Engineer: The target is Anti-CBASS protein 2 from Pseudomonas phage JBD67. Its site mixes greasy side chains with charged and polar ones, so a binder has to cover nonpolar surface without stranding groups that would rather be in water.

The target sequence is: MDNQHRKIAGYRELTQDDIDLMNRVKAVGAELLALQAALAGRLSTDLEVKQAAAKASKLAPEHESSPECVELRRFLAAEPLRWAAIAKTDIQTGVMALVRAIAQPEGC

The starting minibinder, 67 residues long, is: SIEDIVEKIEEILDALEEYSDDLLDEFKREARELIREFRRRGRADRRRTKRLFEQAQDWYLFYPVKR

Folding the sequences together gives this model.
Amino acid sequence: MDNQHRKIAGYRELTQDDIDLMNRVKAVGAELLALQAALAGRLSTDLEVKQAAAKASKLAPEHESSPECVELRRFLAAEPLRWAAIAKTDIQTGVMALVRAIAQPEGC
Amino acid sequence: SIEDIVEKIEEILDALEEYSDDLLDEFKREARELIREFRRRGRADRRRTKRLFEQAQDWYLFYPVKR
Repeated sequence: MDNQHRKIAGYRELTQDDIDLMNRVKAVGAELLALQAALAGRLSTDLEVKQAAAKASKLAPEHESSPECVELRRFLAAEPLRWAAIAKTDIQTGVMALVRAIAQPEGC
Repeated sequence: SIEDIVEKIEEILDALEEYSDDLLDEFKREARELIREFRRRGRADRRRTKRLFEQAQDWYLFYPVKR
């Protein structure tokens, strides 16, 4: 079996079962990352829409109390784009942790 | 040796040259800084070098290996 992981020191010989499980983990992770990307895209669009709605709603410039301005402030305070970005990192590192648990490379 | 580890990180960076992602690119930047520091000073922080090597191993296994 050609174990390409042996090209770089620190990798042990992997069985075909190990390789298969690693590939399954990466496939599931890719699906979850695709969902994260879709969510981030939707949230970016939501922001643009809410910003436009808030701008269009300002008939009285001094207090910005329209429902649209209230909603924009709620959205910004929740920071959903930041949480989506955290999720991407967590998914990537979670996949890496599972792969490391399978591959069990030597530390330095 | 630290030199051996830095060489391994450099090999992994070469293997990952074609891939790009925000998190991967952050790793690449840090790894290149470590290599540059080692080339300039002949030494590097052991804990930082170990952390970046472990990250390099993780990224290497994350992507498909091409021939």

Analyst: All structures and effects here are computed rather than measured, with each outcome drawn from comparing modelled interfaces. Each design is judged against the baseline, the best design so far.

Engineer: Take D to G at position 58 with F to W at position 62. Binder D58 touches target M96 and forms a salt bridge with R100, while binder F62 rests against target Q92, V95 and M96. What happens to binding?

Analyst: It is predicted to go up, making this the baseline. Binder W62 keeps target V95 and M96, adds K26 and L33, and makes a backbone hydrogen bond to K26. Binder G58 loses the salt bridge. The larger ring may fill this patch better, though neither mutation is tested alone.

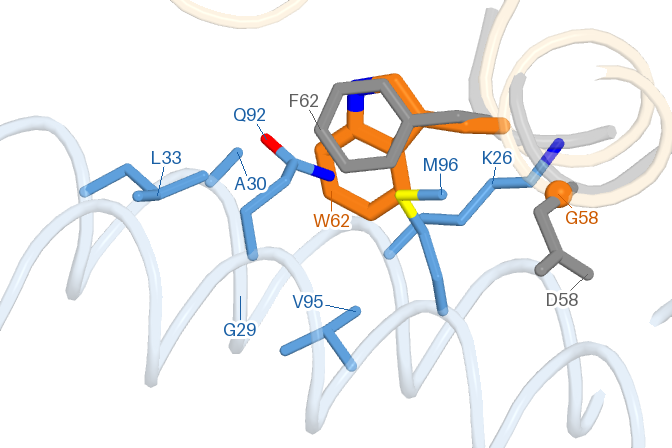
F to W at position 62 and D to G at position 58, with old side chains gray, new ones orange and target residues, including K26, L33, V95 and M96, blue. Only one of the repeated predictions is pictured each time, with dashes for its possible hydrogen bonds; a bond that most other predictions lack is treated as absent in the text.

Engineer: Consider Q to S at position 57 with G to A at position 58. Binder Q57 hydrogen bonds with target Y11, R100 and E106 and touches P105; binder G58 only grazes target M96 and R100. Would this be a stronger or a weaker candidate?

Analyst: Far weaker, the prediction suggests, so the baseline stays. No reliable bound arrangement emerges. Serine is probably too short for glutamine's hydrogen bonds, but the alanine could contribute.

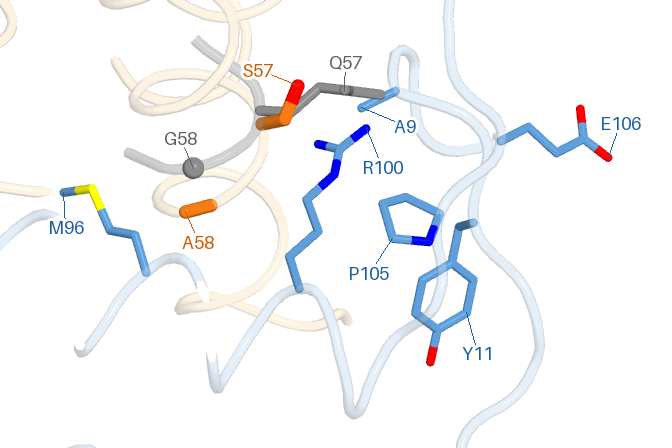
Q to S at position 57 and G to A at position 58, with target Y11, M96, R100, P105 and E106.

Engineer: Binder K66 sits in a loop without lasting target contact. What does K to D at position 66 do to affinity?

Analyst: Nothing meaningful; predicted affinity holds steady, and the mutation is dropped. Binder D66 gains a backbone hydrogen bond to target K7, and binder L61 and R67 reach target Q4. Such bonds may merely replace ones made with water.

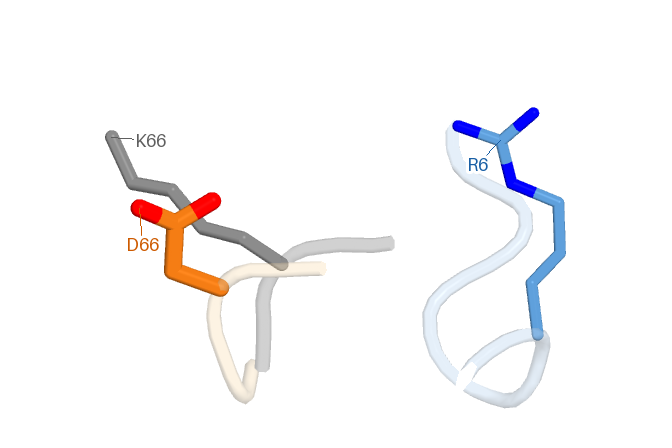
K to D at position 66, with target R6.

Engineer: Binder L61, in the third helix, nestles among target H5, Y11, V99, A103 and P105, with a backbone hydrogen bond to K26. Weaker or stronger with L to S at position 61?

Analyst: Weaker, as modelled, so leucine stays. The binder can no longer be placed with confidence. A small polar serine presumably leaves that largely nonpolar pocket unfilled.

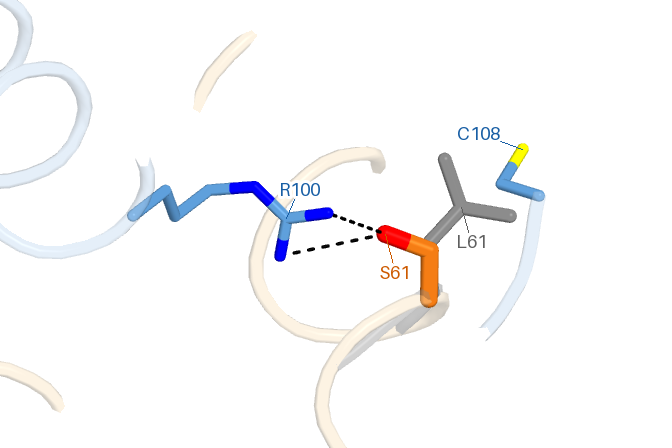
L to S at position 61, with the old binder laid onto the new pose and target R100 and C108 drawn.

Engineer: Combine E to R at position 54, G to D at position 58 and P to V at position 64. The old residues only brush the target: E54 at R100, G58 at M96 and R100, and P64 at Q4. Predict the consequence for engagement.

Analyst: Stronger engagement is expected, and all three join the baseline. Binder D58 recovers target M96 and the R100 salt bridge, while binder R54 makes a backbone hydrogen bond to that arginine. Binder V64 hardly reaches target H5, but its neighbor V65 now contacts target H5, Y11 and K26. Removing proline may let this segment settle, though the credit cannot be divided.

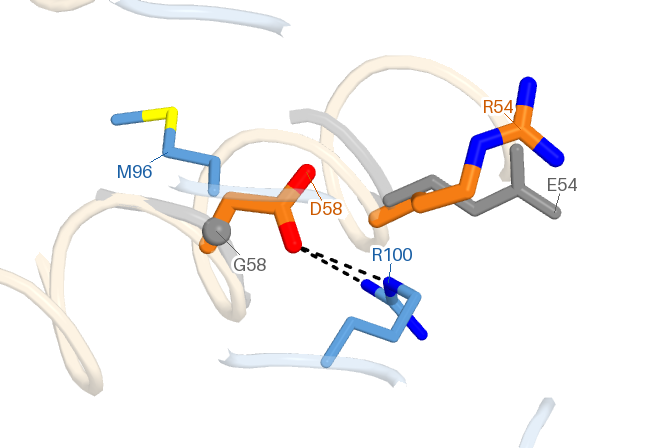
G to D at position 58 and E to R at position 54, with target M96 and R100.

Engineer: Take D to E at position 4 with L to N at position 23. Binder D4 has no stable target partner; binder L23, in the second helix, leans on target K88 and Q92. What happens to binding?

Analyst: Predicted binding rises slightly, and both carry forward. Binder N23 hydrogen bonds to target T89 and Q92, and binder D21 regains a bond to Q92. Binder E4 still makes no lasting contact. An amide plausibly suits this polar patch better than leucine, although its effect is not isolated.

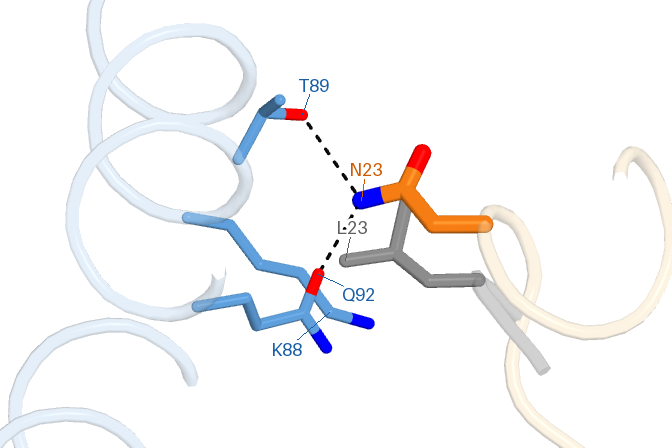
L to N at position 23, with target K88, T89 and Q92.

Engineer: Consider W to D at position 59 with R to Y at position 67. Binder W59 lies against target M96, and the binder's terminal R67 skims target I19 and N23. A stronger or a weaker candidate?

Analyst: Much weaker, it seems from the prediction, with no dependable pose, so neither is kept. Putting a charge where a ring covered methionine is a likely cost, but the tyrosine cannot be cleared.

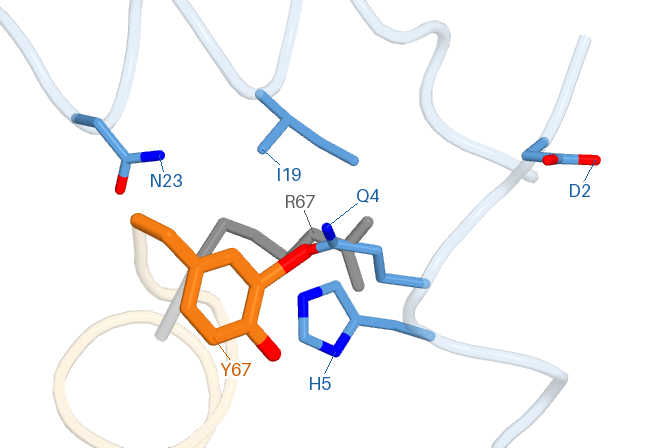
R to Y at position 67, with target D2, Q4, H5, I19 and N23.

Engineer: Starting from that same glancing contact, what does R to Q at position 67 do to affinity?

Analyst: It raises computed affinity slightly, giving a new baseline. Binder Q67 makes a backbone hydrogen bond to target N23. Perhaps the shorter, neutral side chain lets the tail sit closer.

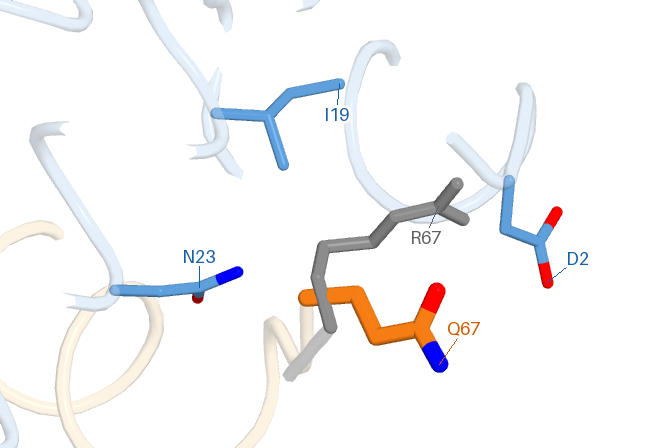
R to Q at position 67, with target D2, I19 and N23.

Engineer: Binder S20 is a loop residue with no persistent target contact. Weaker or stronger with S to E at position 20?

Analyst: Neither, by prediction, so the baseline stands. A few contacts shift elsewhere, but the glutamate finds no partner and probably stays in water.

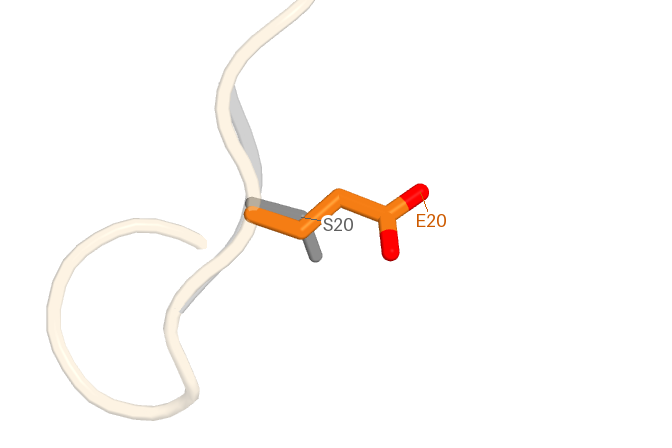
S to E at position 20, with no target residue close enough to draw.

Engineer: Binder Y60, in the third helix, hydrogen bonds to target H5 and presses against H5, I8 and A9. Predict the consequence of Y to I at position 60.

Analyst: Weaker engagement is expected, so tyrosine stays. Binder I60 retains only target A9, and binder V65 loses target H5 and Y11. Being hydrophobic appears insufficient here: isoleucine lacks both the ring's reach and its hydroxyl.

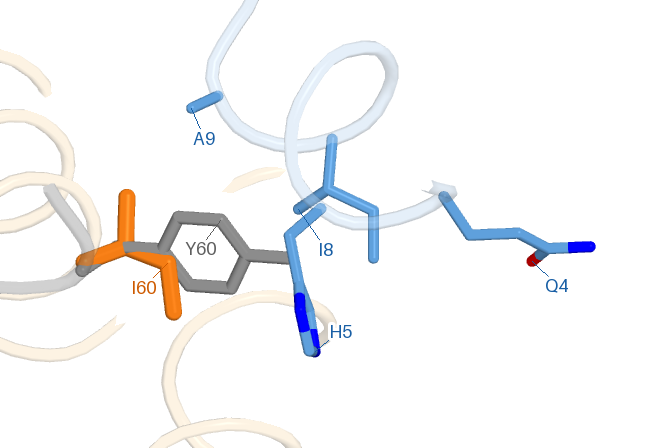
Y to I at position 60, with target Q4, H5, I8 and A9.

Engineer: Binder W62 now sits against target K26, L33 and V95, keeping its backbone hydrogen bond to K26. What happens to binding with W to E at position 62?

Analyst: It is predicted to fall sharply, with no trustworthy placement, and tryptophan is retained. Glutamate might seem a partner for lysine, but this patch probably needs nonpolar bulk, which can also lie along lysine's hydrocarbon stem.

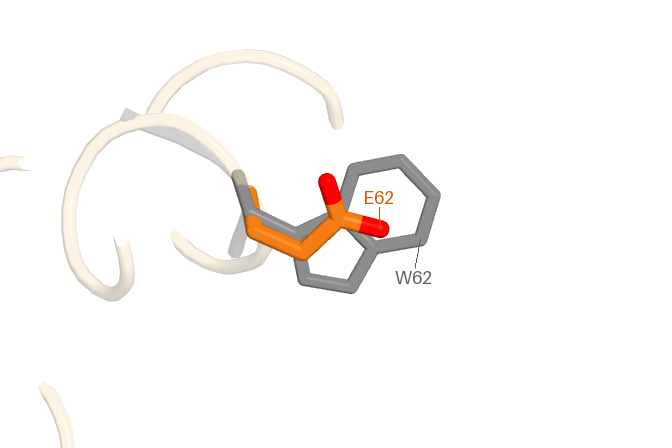
W to E at position 62, with the old binder laid onto the new pose and no target residue close enough to draw.

Engineer: Combine D to R at position 21, D to E at position 58 and Q to R at position 67. Binder D21 pairs with target K88 and hydrogen bonds to Q92, binder D58 meets target M96 and R100, and binder Q67 bonds to target N23. Would this candidate be stronger or weaker?

Analyst: Far weaker, as modelled, and the baseline holds. The pose is too uncertain to read. Position 67 only reverses a slight gain, so suspicion falls on the others: arginine may repel target K88, and the longer glutamate may fit target R100 poorly.

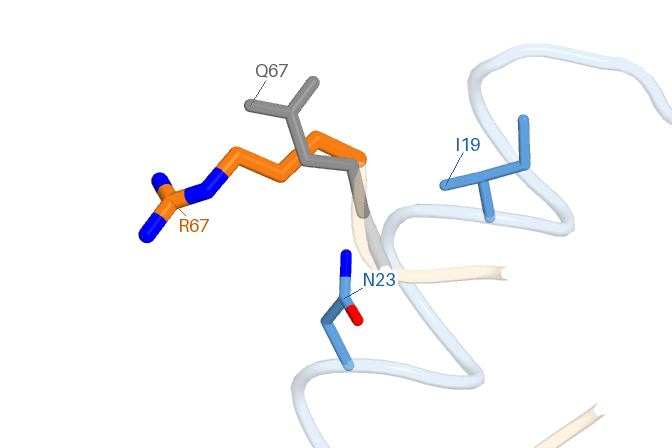
Q to R at position 67, with target I19 and N23.

Engineer: Take I to V at position 35, in the second helix, with K to D at position 66. Neither old residue consistently touches the target. What does the pair do to affinity?

Analyst: Computed affinity holds steady, and neither is adopted. The new residues also lack lasting contacts, which probably explains the indifference.

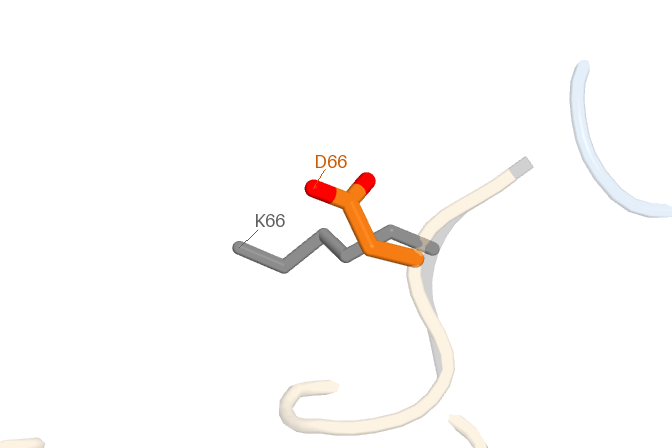
K to D at position 66, with no target residue close enough to draw.

Engineer: Binder R54 has its backbone hydrogen bond to target R100. Weaker or stronger with R to Y at position 54?

Analyst: Neither, in the prediction, so arginine remains. Binder Y54 keeps that bond, which needs no particular side chain, and touches target G107 and C108. Meanwhile binder E11 and I12 lose target I8, so gains and losses may cancel.

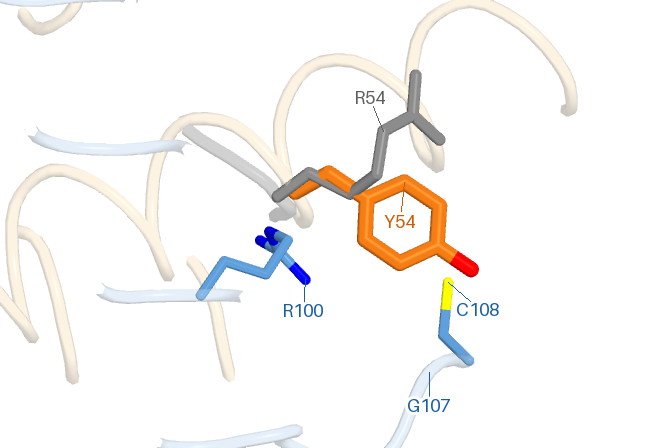
R to Y at position 54, with target R100, G107 and C108.

Engineer: Consider D to H at position 21 with Y to D at position 60. Binder D21 holds target K88 and Q92, and binder Y60 covers target H5, I8 and A9. Predict the consequence for engagement.

Analyst: Much weaker engagement is expected, and both are discarded. Binder H21 scarcely reaches the old partners, binder D60 shifts to target Y11, and binder N23 loses its bond to target Q92. Losing both a salt bridge and aromatic packing probably weakens two separate patches, in unknown proportion.

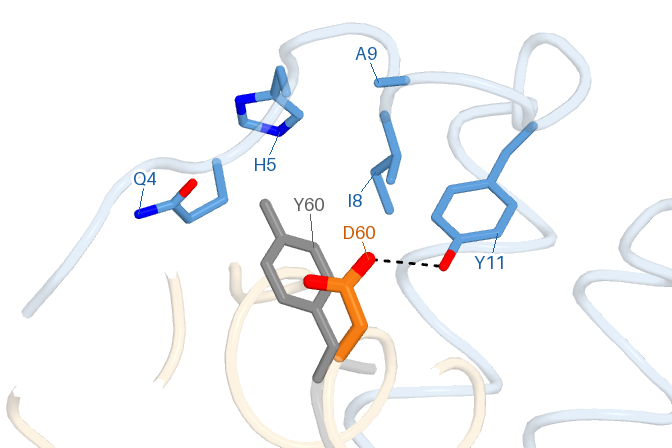
Y to D at position 60, with target Q4, H5, I8, A9 and Y11.

Engineer: Which design is best overall?

Analyst: The baseline reached with R to Q at position 67. It differs from the start by binder E4, N23, R54, W62, V64 and Q67 and is predicted to bind far better, with moderate confidence in the modelled interface.

Its sequence is: SIEEIVEKIEEILDALEEYSDDNLDEFKREARELIREFRRRGRADRRRTKRLFRQAQDWYLWYVVKQ

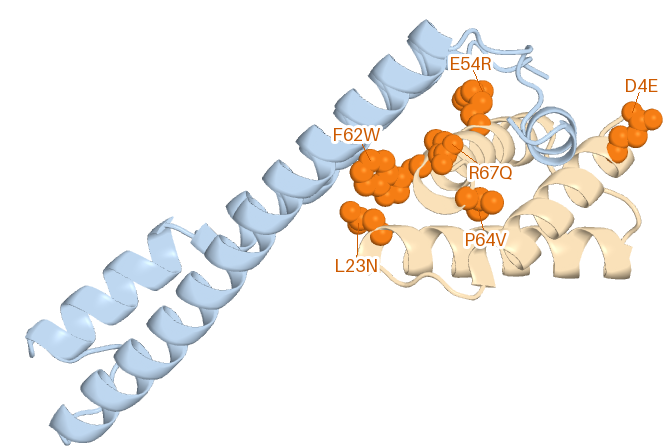
The whole final complex, with the target pale blue, the binder pale orange and side chains that differ from the start as orange spheres.

Engineer: So what does this target want from a binder?

Analyst: The predictions favor an interface carried by the binder's third helix: tyrosine at 60 against target H5, I8 and A9, leucine at 61 among target Y11, V99 and A103, and a large aromatic at 62 against target K26, L33 and V95. Each position is supported by a single mutation.

On the weaker evidence of combined mutations, they favor binder Q57 for hydrogen bonding, binder W59 over target M96, aspartates at 21 and 58 facing target K88 and R100, and an amide at 23 beside target T89 and Q92. Glutamine at binder position 67 helps slightly, while 20, 35, 54 and 66 tolerate the changes tried. The predictions argue against shrinking binder Q57 or L61, removing the acid facing target K88, or replacing the interface aromatics with acids.